# Changing a minibinder at the aromatic surface of a YokE-like protein

How does a small protein grip a surface of exposed aromatic rings and leucines? Covering such groups releases water, but they are spread over strands and loops, with polar atoms among them. This is the problem posed by our target, a YokE-like PH domain-containing protein from Bacillaceae.

Target sequence: MRTVEKWRNSLLSPCEHIIDEITATFEVKENFGITYKFGNMIATNKRLILYTKFPLFGLRETTVYHYEEIIRIDVVKSLFSFHNGVSVAVKLVNKGNTKLFLETIKLFSNHAPGIRNFQQSDRDVL

Starting minibinder, 63 residues: EIEMELKYENGKLYYVARYDGRTARLPATQDKDDPNVFIVYDENGKTFAVAKIGDEVFIIQSN

Predicted complex (target, then binder):
Amino acid sequence: MRTVEKWRNSLLSPCEHIIDEITATFEVKENFGITYKFGNMIATNKRLILYTKFPLFGLRETTVYHYEEIIRIDVVKSLFSFHNGVSVAVKLVNKGNTKLFLETIKLFSNHAPGIRNFQQSDRDVL
Amino acid sequence: EIEMELKYENGKLYYVARYDGRTARLPATQDKDDPNVFIVYDENGKTFAVAKIGDEVFIIQSN
């Protein structure tokens, strides 16, 4: 029997299911600063979802990260980076396994076109 | 864009957060095991945890 929280189902599109999830503090570095977000990062068969519920002010936030936009995953530093210069580091884990989670992301990002073909390997002679 | 700080007022520790002209000021206590961790008590008696490292204050546990 599988139990899925109602709020998790409301995040998912059709034919989307959760592969892995961690609850942690995330350090999100952007062009001008660093933001710390506490919440759930959910790896699905389609994308990464960071869901945060701030304990005050009724604030909730959903941020989507796409596997094909990831340019680097460093499992040792618990860090992943995107084309646009954003990076996300997993700082403090409350639930889940960070190493396994990042290996899952790495697997899905390796199937995304573009980045792994960056060196352009044309094997045909024209 | 939430501003968060920890400050002492009259010998008591408070967590202060500001967002969009709204302010919350809640009593806090330092964790007995980790001096960088602070437990914050909301108006309903529920708690969450923040860390302070240097000047940075951030949520590390909620619910």

At the outset, the binder's I2 and M4 lie against target F54, while its second and third strands meet the target loop bearing L56, F57 and L59. Its sixth strand forms a backbone hydrogen bond with target T25 and covers target Y36, F38 and L92.

All structures and outcomes here are computed, and none has been checked in the laboratory. Each mutant is compared with the current lead, the best design so far. Residues belong to the binder unless marked as the target's.

## S62I

What happens when isoleucine replaces S62? Computed binding goes down sharply. This loop serine rests against target F38, and the mutant cannot be placed reliably on the target. A larger, branched side chain may not fit here.

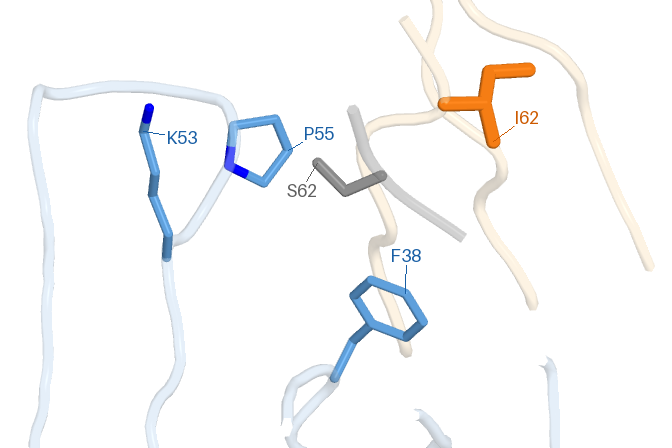
S62I overlaid on the earlier pose near target F38, K53 and P55, with the old side chain gray, the new one orange and target residues blue. The close-ups each come from a single predicted structure, whose polar contacts are dashed; the text follows the consensus of the predictions, so the two can differ.

## M4V

How does valine compare with M4 in the first strand? Predicted binding is improved, and this mutant becomes the current lead. Both side chains touch target F54, but A17 now reaches that ring too, while A24 loses target L56. The compact valine may let the ring settle closer to the binder's sheet.

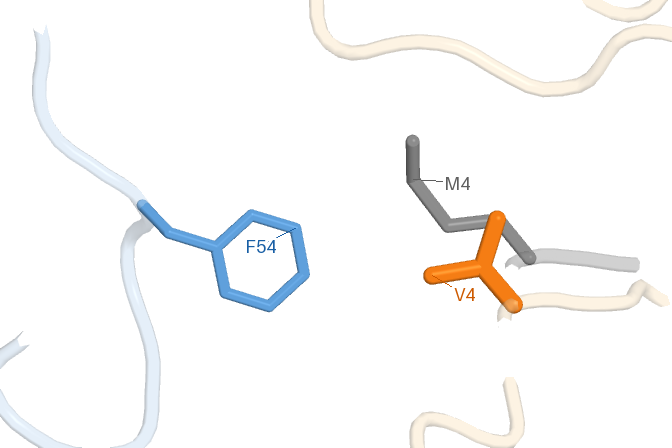
M4V beside target F54.

## Y19M

Can methionine stand in for Y19? The mutant is a poorer predicted binder, so tyrosine stays. Either residue reaches target F57 and L59 from the second strand, but a flat ring probably supports them better than a flexible chain.

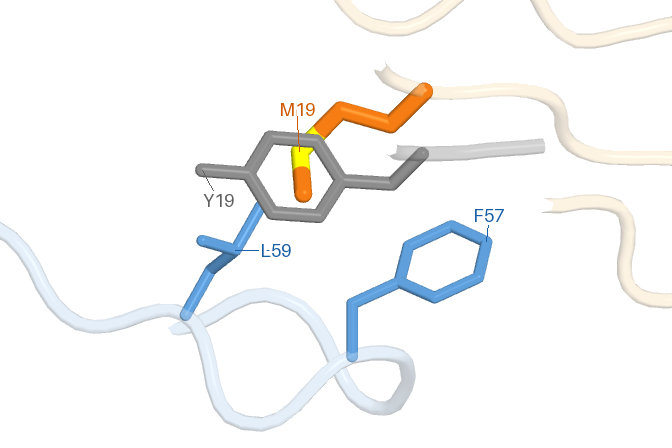
Y19M with target F57 and L59.

## I59V

What does trimming I59 to valine do? Computed binding goes up, and the change is kept. Valine preserves the backbone hydrogen bond to target T25 and the packing against target F38, F54 and P55. Elsewhere, F48 picks up target L56, a contact also seen at the start. The smaller side chain may sit more comfortably among the rings.

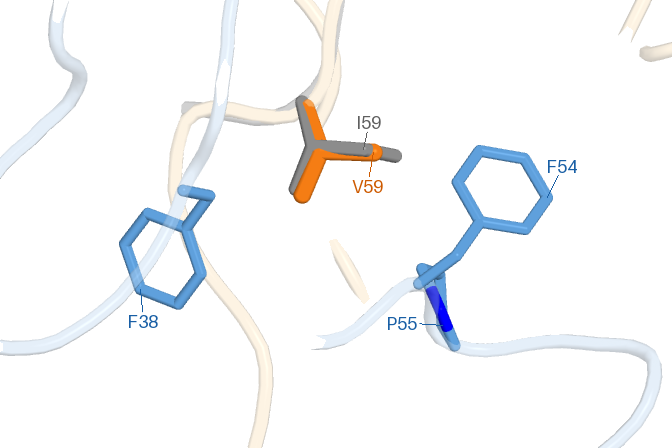
I59V among target F38, F54 and P55.

## Y19M, Q61T and S62W

How do Y19M, Q61T and S62W fare together? Predicted binding is greatly reduced. M19 keeps target F57 but loses target L59, and T61 grazes target F38 where glutamine also brushed target N94. W62 adds target K53 to serine's contact with target F38, and F58 gains target L92. Added contacts evidently do not guarantee a better fit, though no single change can be blamed.

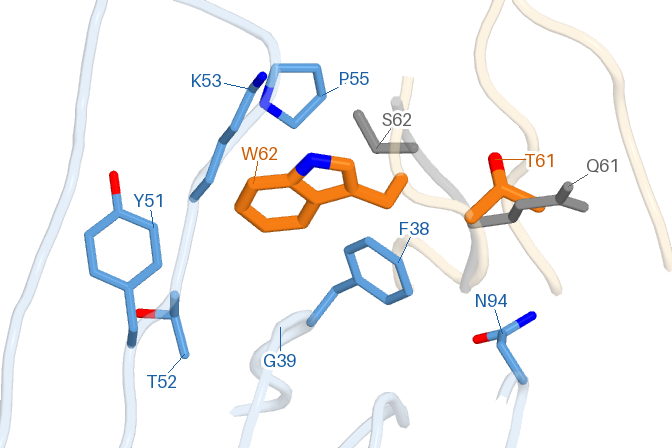
S62W and Q61T near target F38, K53, P55 and N94.

## I2E, R18E and R22E

What if I2, R18 and R22 all become glutamate? The mutant underperforms badly in silico. Position 18 still skims target F57 and position 22 still leans on it, but E2 gives up isoleucine's hold on target F54 and L59. V4, A17 and V59 lose target F54 as well. A plausible reading is that charge beside this oily patch disrupts the packing around it.

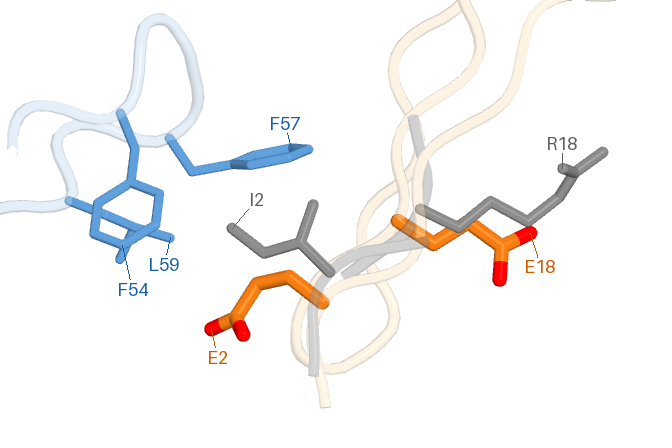
I2E and R18E with target F54, F57 and L59.

## D42K, I53E and E56H

What comes of combining D42K, I53E and E56H? The result is a better predicted binder, and all three changes carry forward. Neither D42 nor I53 has a lasting target contact. In their place, K42 hydrogen-bonds to the backbone of target P55 and lies along target L56, while E53 forms a salt bridge with target K91. H56 meets target Y36 as glutamate does, and F58 gains target K91. The new polar pairings probably help, but their shares cannot be separated.

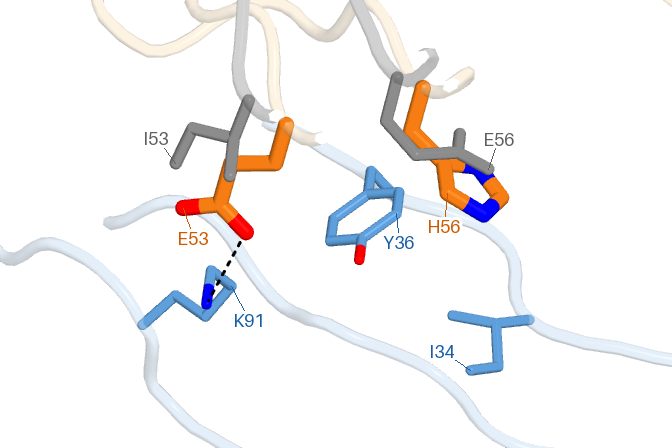
E56H and I53E near target I34, Y36 and K91.

## E1S, I2P and T29E

And the combination of E1S, I2P and T29E? It outperforms the current lead in silico and takes its place. Positions 1 and 29 have no stable target contact before or after, and proline covers target F54 and L59 just as isoleucine does. The contacts do not explain the gain, although proline might stiffen this terminal loop.

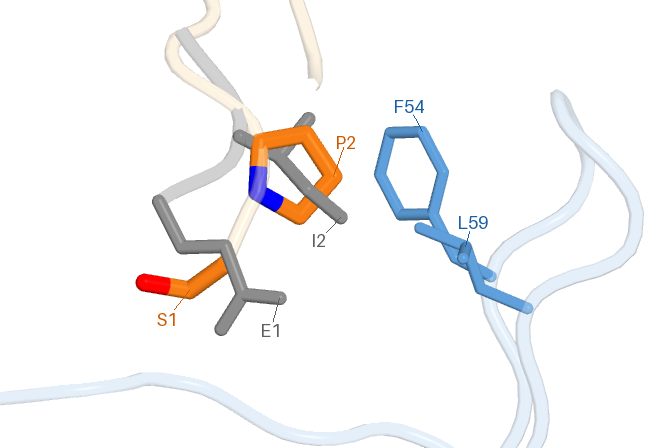
I2P and E1S with target F54 and L59.

## P2I, R22L and V59L

Where do P2I, R22L and V59L take the design? Computed binding goes down steeply. I2 retains target F54 and L59, and L22 retains target F57. The binder's L59 keeps the backbone bond to target T25 and touches target F38 and P55, but loses target F54, while K42 slips off target L56. Leucine's shape may suit this spot poorly, though it is not tested alone.

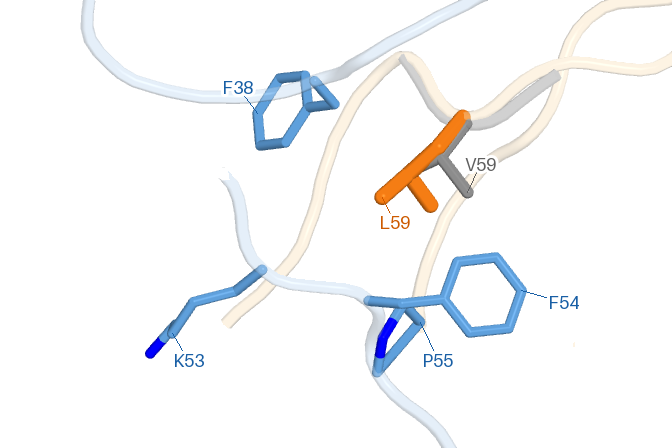
V59L near target F38, K53, F54 and P55.

## I39R

Does arginine in place of I39 matter? Predicted binding is essentially unchanged, and I39 stays. Neither residue engages the target steadily from this fourth-strand position, which probably explains the tolerance.

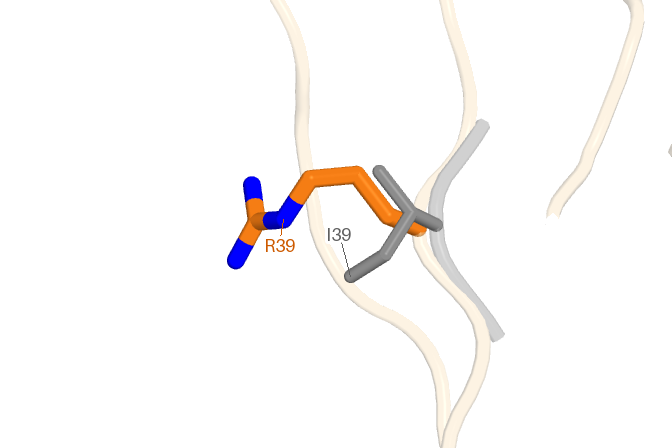
I39R, with no target residue close enough to draw.

## S62I on the current lead

How does S62I behave in the updated design? Predicted binding is again greatly reduced. With serine against target F38 the complex is well defined, and with isoleucine no dependable arrangement emerges. The repeat suggests a local limit on side-chain size or shape.

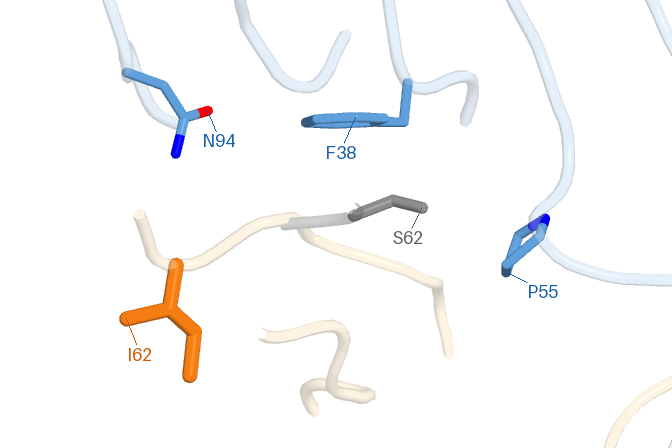
S62I overlaid on the earlier pose near target F38, P55 and N94.

## Y19D, F58E and I60V

What follows from Y19D, F58E and I60V? The mutant is a far poorer predicted binder, with no clear position on the target. In the current lead, Y19 covers target F57 and L59, F58 covers target T25 and Y36, and I60 touches target L92 while its backbone bonds to target N94. Swapping rings for acids likely makes these surfaces costly to bury, and shortening I60 may contribute.

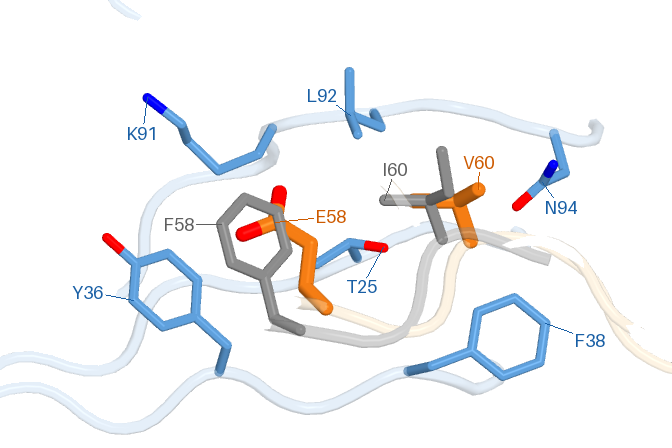
I60V and F58E near target T25, Y36, L92 and N94.

## F58V

What about valine at F58, on its own? Computed binding holds about level, and phenylalanine is retained. Valine still contacts target T25 and Y36, and E53 now touches that tyrosine too. An aromatic ring seems optional here.

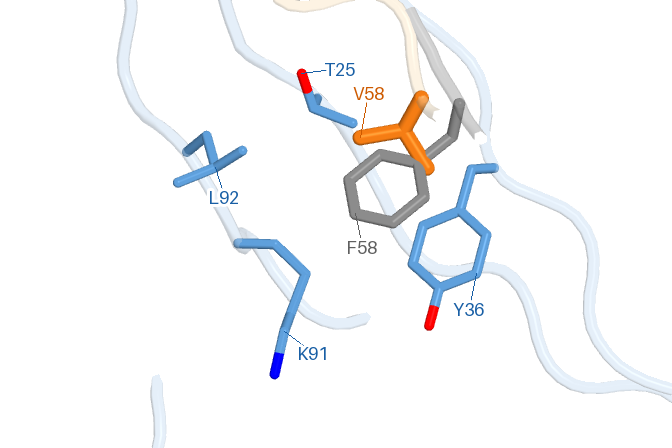
F58V with target T25, Y36, K91 and L92.

## R18M

Does replacing R18 with methionine shift anything? The mutant performs about the same in silico and is not adopted. Both side chains only brush target F57, so the charge appears to contribute little.

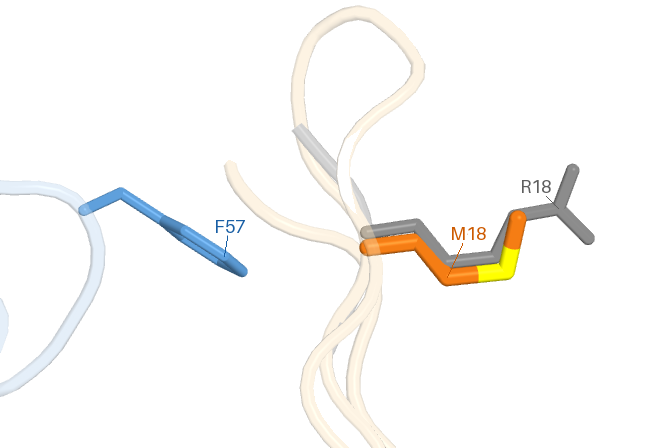
R18M beside target F57.

## V4M, I60F and S62I

How does the design respond to V4M, I60F and S62I? Computed binding goes down a long way, and the binder's placement becomes uncertain. The original residues meet target F54, L92 and F38, respectively, and every replacement is bulkier. S62I is damaging enough alone that the result says little about I60F.

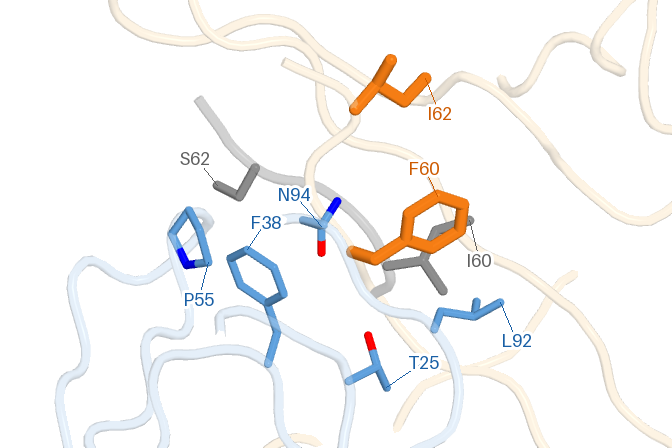
I60F and S62I near target T25, F38, L92 and N94.

## V4E

What does glutamate do in place of V4? Predicted binding is roughly unchanged, and valine remains. E4 still lies against target F54, perhaps using its methylene groups while its charge points toward water. This position apparently need not be strictly hydrophobic.

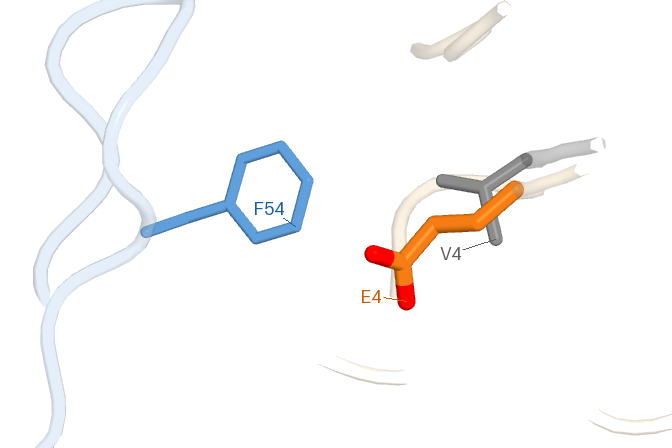
V4E beside target F54.

## Q61A

What if Q61 is cut back to alanine? Computed binding hardly moves, so the current lead stands. Both residues make only glancing contact with target F38 and N94, suggesting that the glutamine amide does little at the interface.

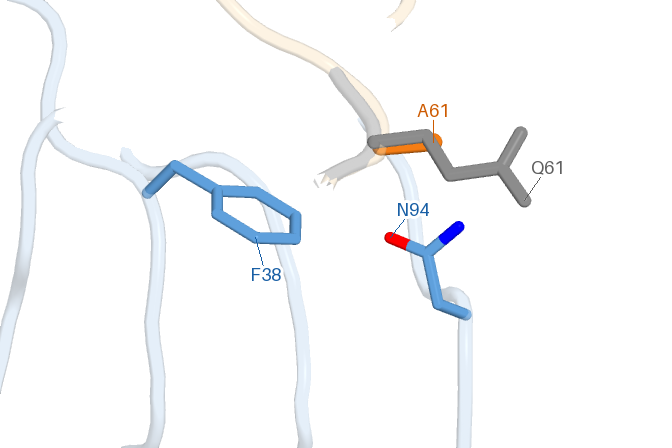
Q61A with target F38 and N94.

## P2S, V59S and I60K

How do P2S, V59S and I60K work out? The mutant underperforms by a wide margin in silico and finds no convincing bound arrangement. The changes replace nonpolar side chains that cover target F54 and L59 (P2), target F38, F54 and P55 (V59), and target L92 (I60). Serine and lysine could still make the backbone hydrogen bonds, so lost hydrophobic packing is a likely cause.

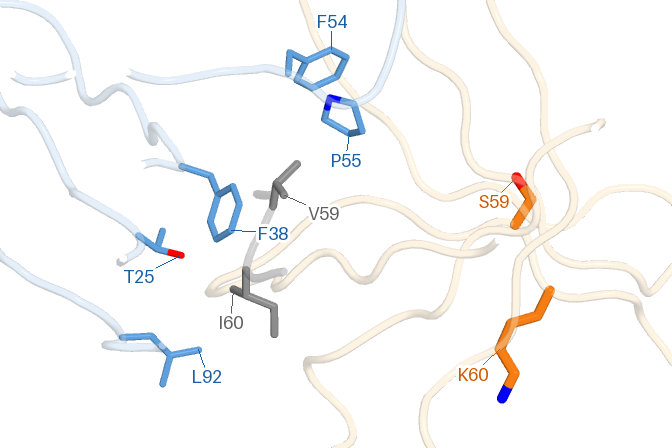
V59S and I60K overlaid on the earlier pose near target T25, F38, F54, P55 and L92.

## The resulting design

The best design overall carries E1S, I2P, M4V, T29E, D42K, I53E, E56H and I59V. It is a far better predicted binder than the start, with a confidently modelled interface.

Final sequence: SPEVELKYENGKLYYVARYDGRTARLPAEQDKDDPNVFIVYKENGKTFAVAKEGDHVFVIQSN

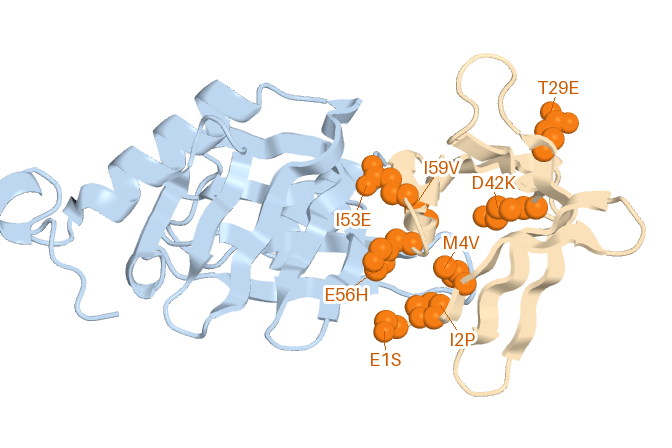
The whole final complex, with the target pale blue, the binder pale orange and side chains that differ from the start as orange spheres.

## What this target wants

The predictions favor a binder strand that pairs backbone hydrogen bonds with closely fitted nonpolar side chains. V59 bonds to target T25 and nestles among target F38, F54 and P55, where valine does better than isoleucine. I60 bonds to target N94 and covers target L92. Position 58, against target Y36, accepts phenylalanine or valine.

They also favor hydrophobic cover for target F54 and the loop that follows. P2, V4 and A17 surround that ring, with valine preferred to methionine at position 4 and glutamate tolerated there. An aromatic Y19 suits target F57 and L59, while Y15, L26 and F48 meet target L56. Alongside this packing, K42, E53 and H56 are favored as a set, offering a donor to the backbone of target P55, an acid to target K91 and a ring to target Y36.

The clearest thing to avoid is bulk at position 62, where every mutant with isoleucine or tryptophan in place of serine has much poorer predicted binding. Combinations that put charged or small polar residues at positions 2, 19, 58, 59 or 60 are also disfavored, though their individual costs are unknown. Positions 18, 39 and 61 appear to leave more freedom.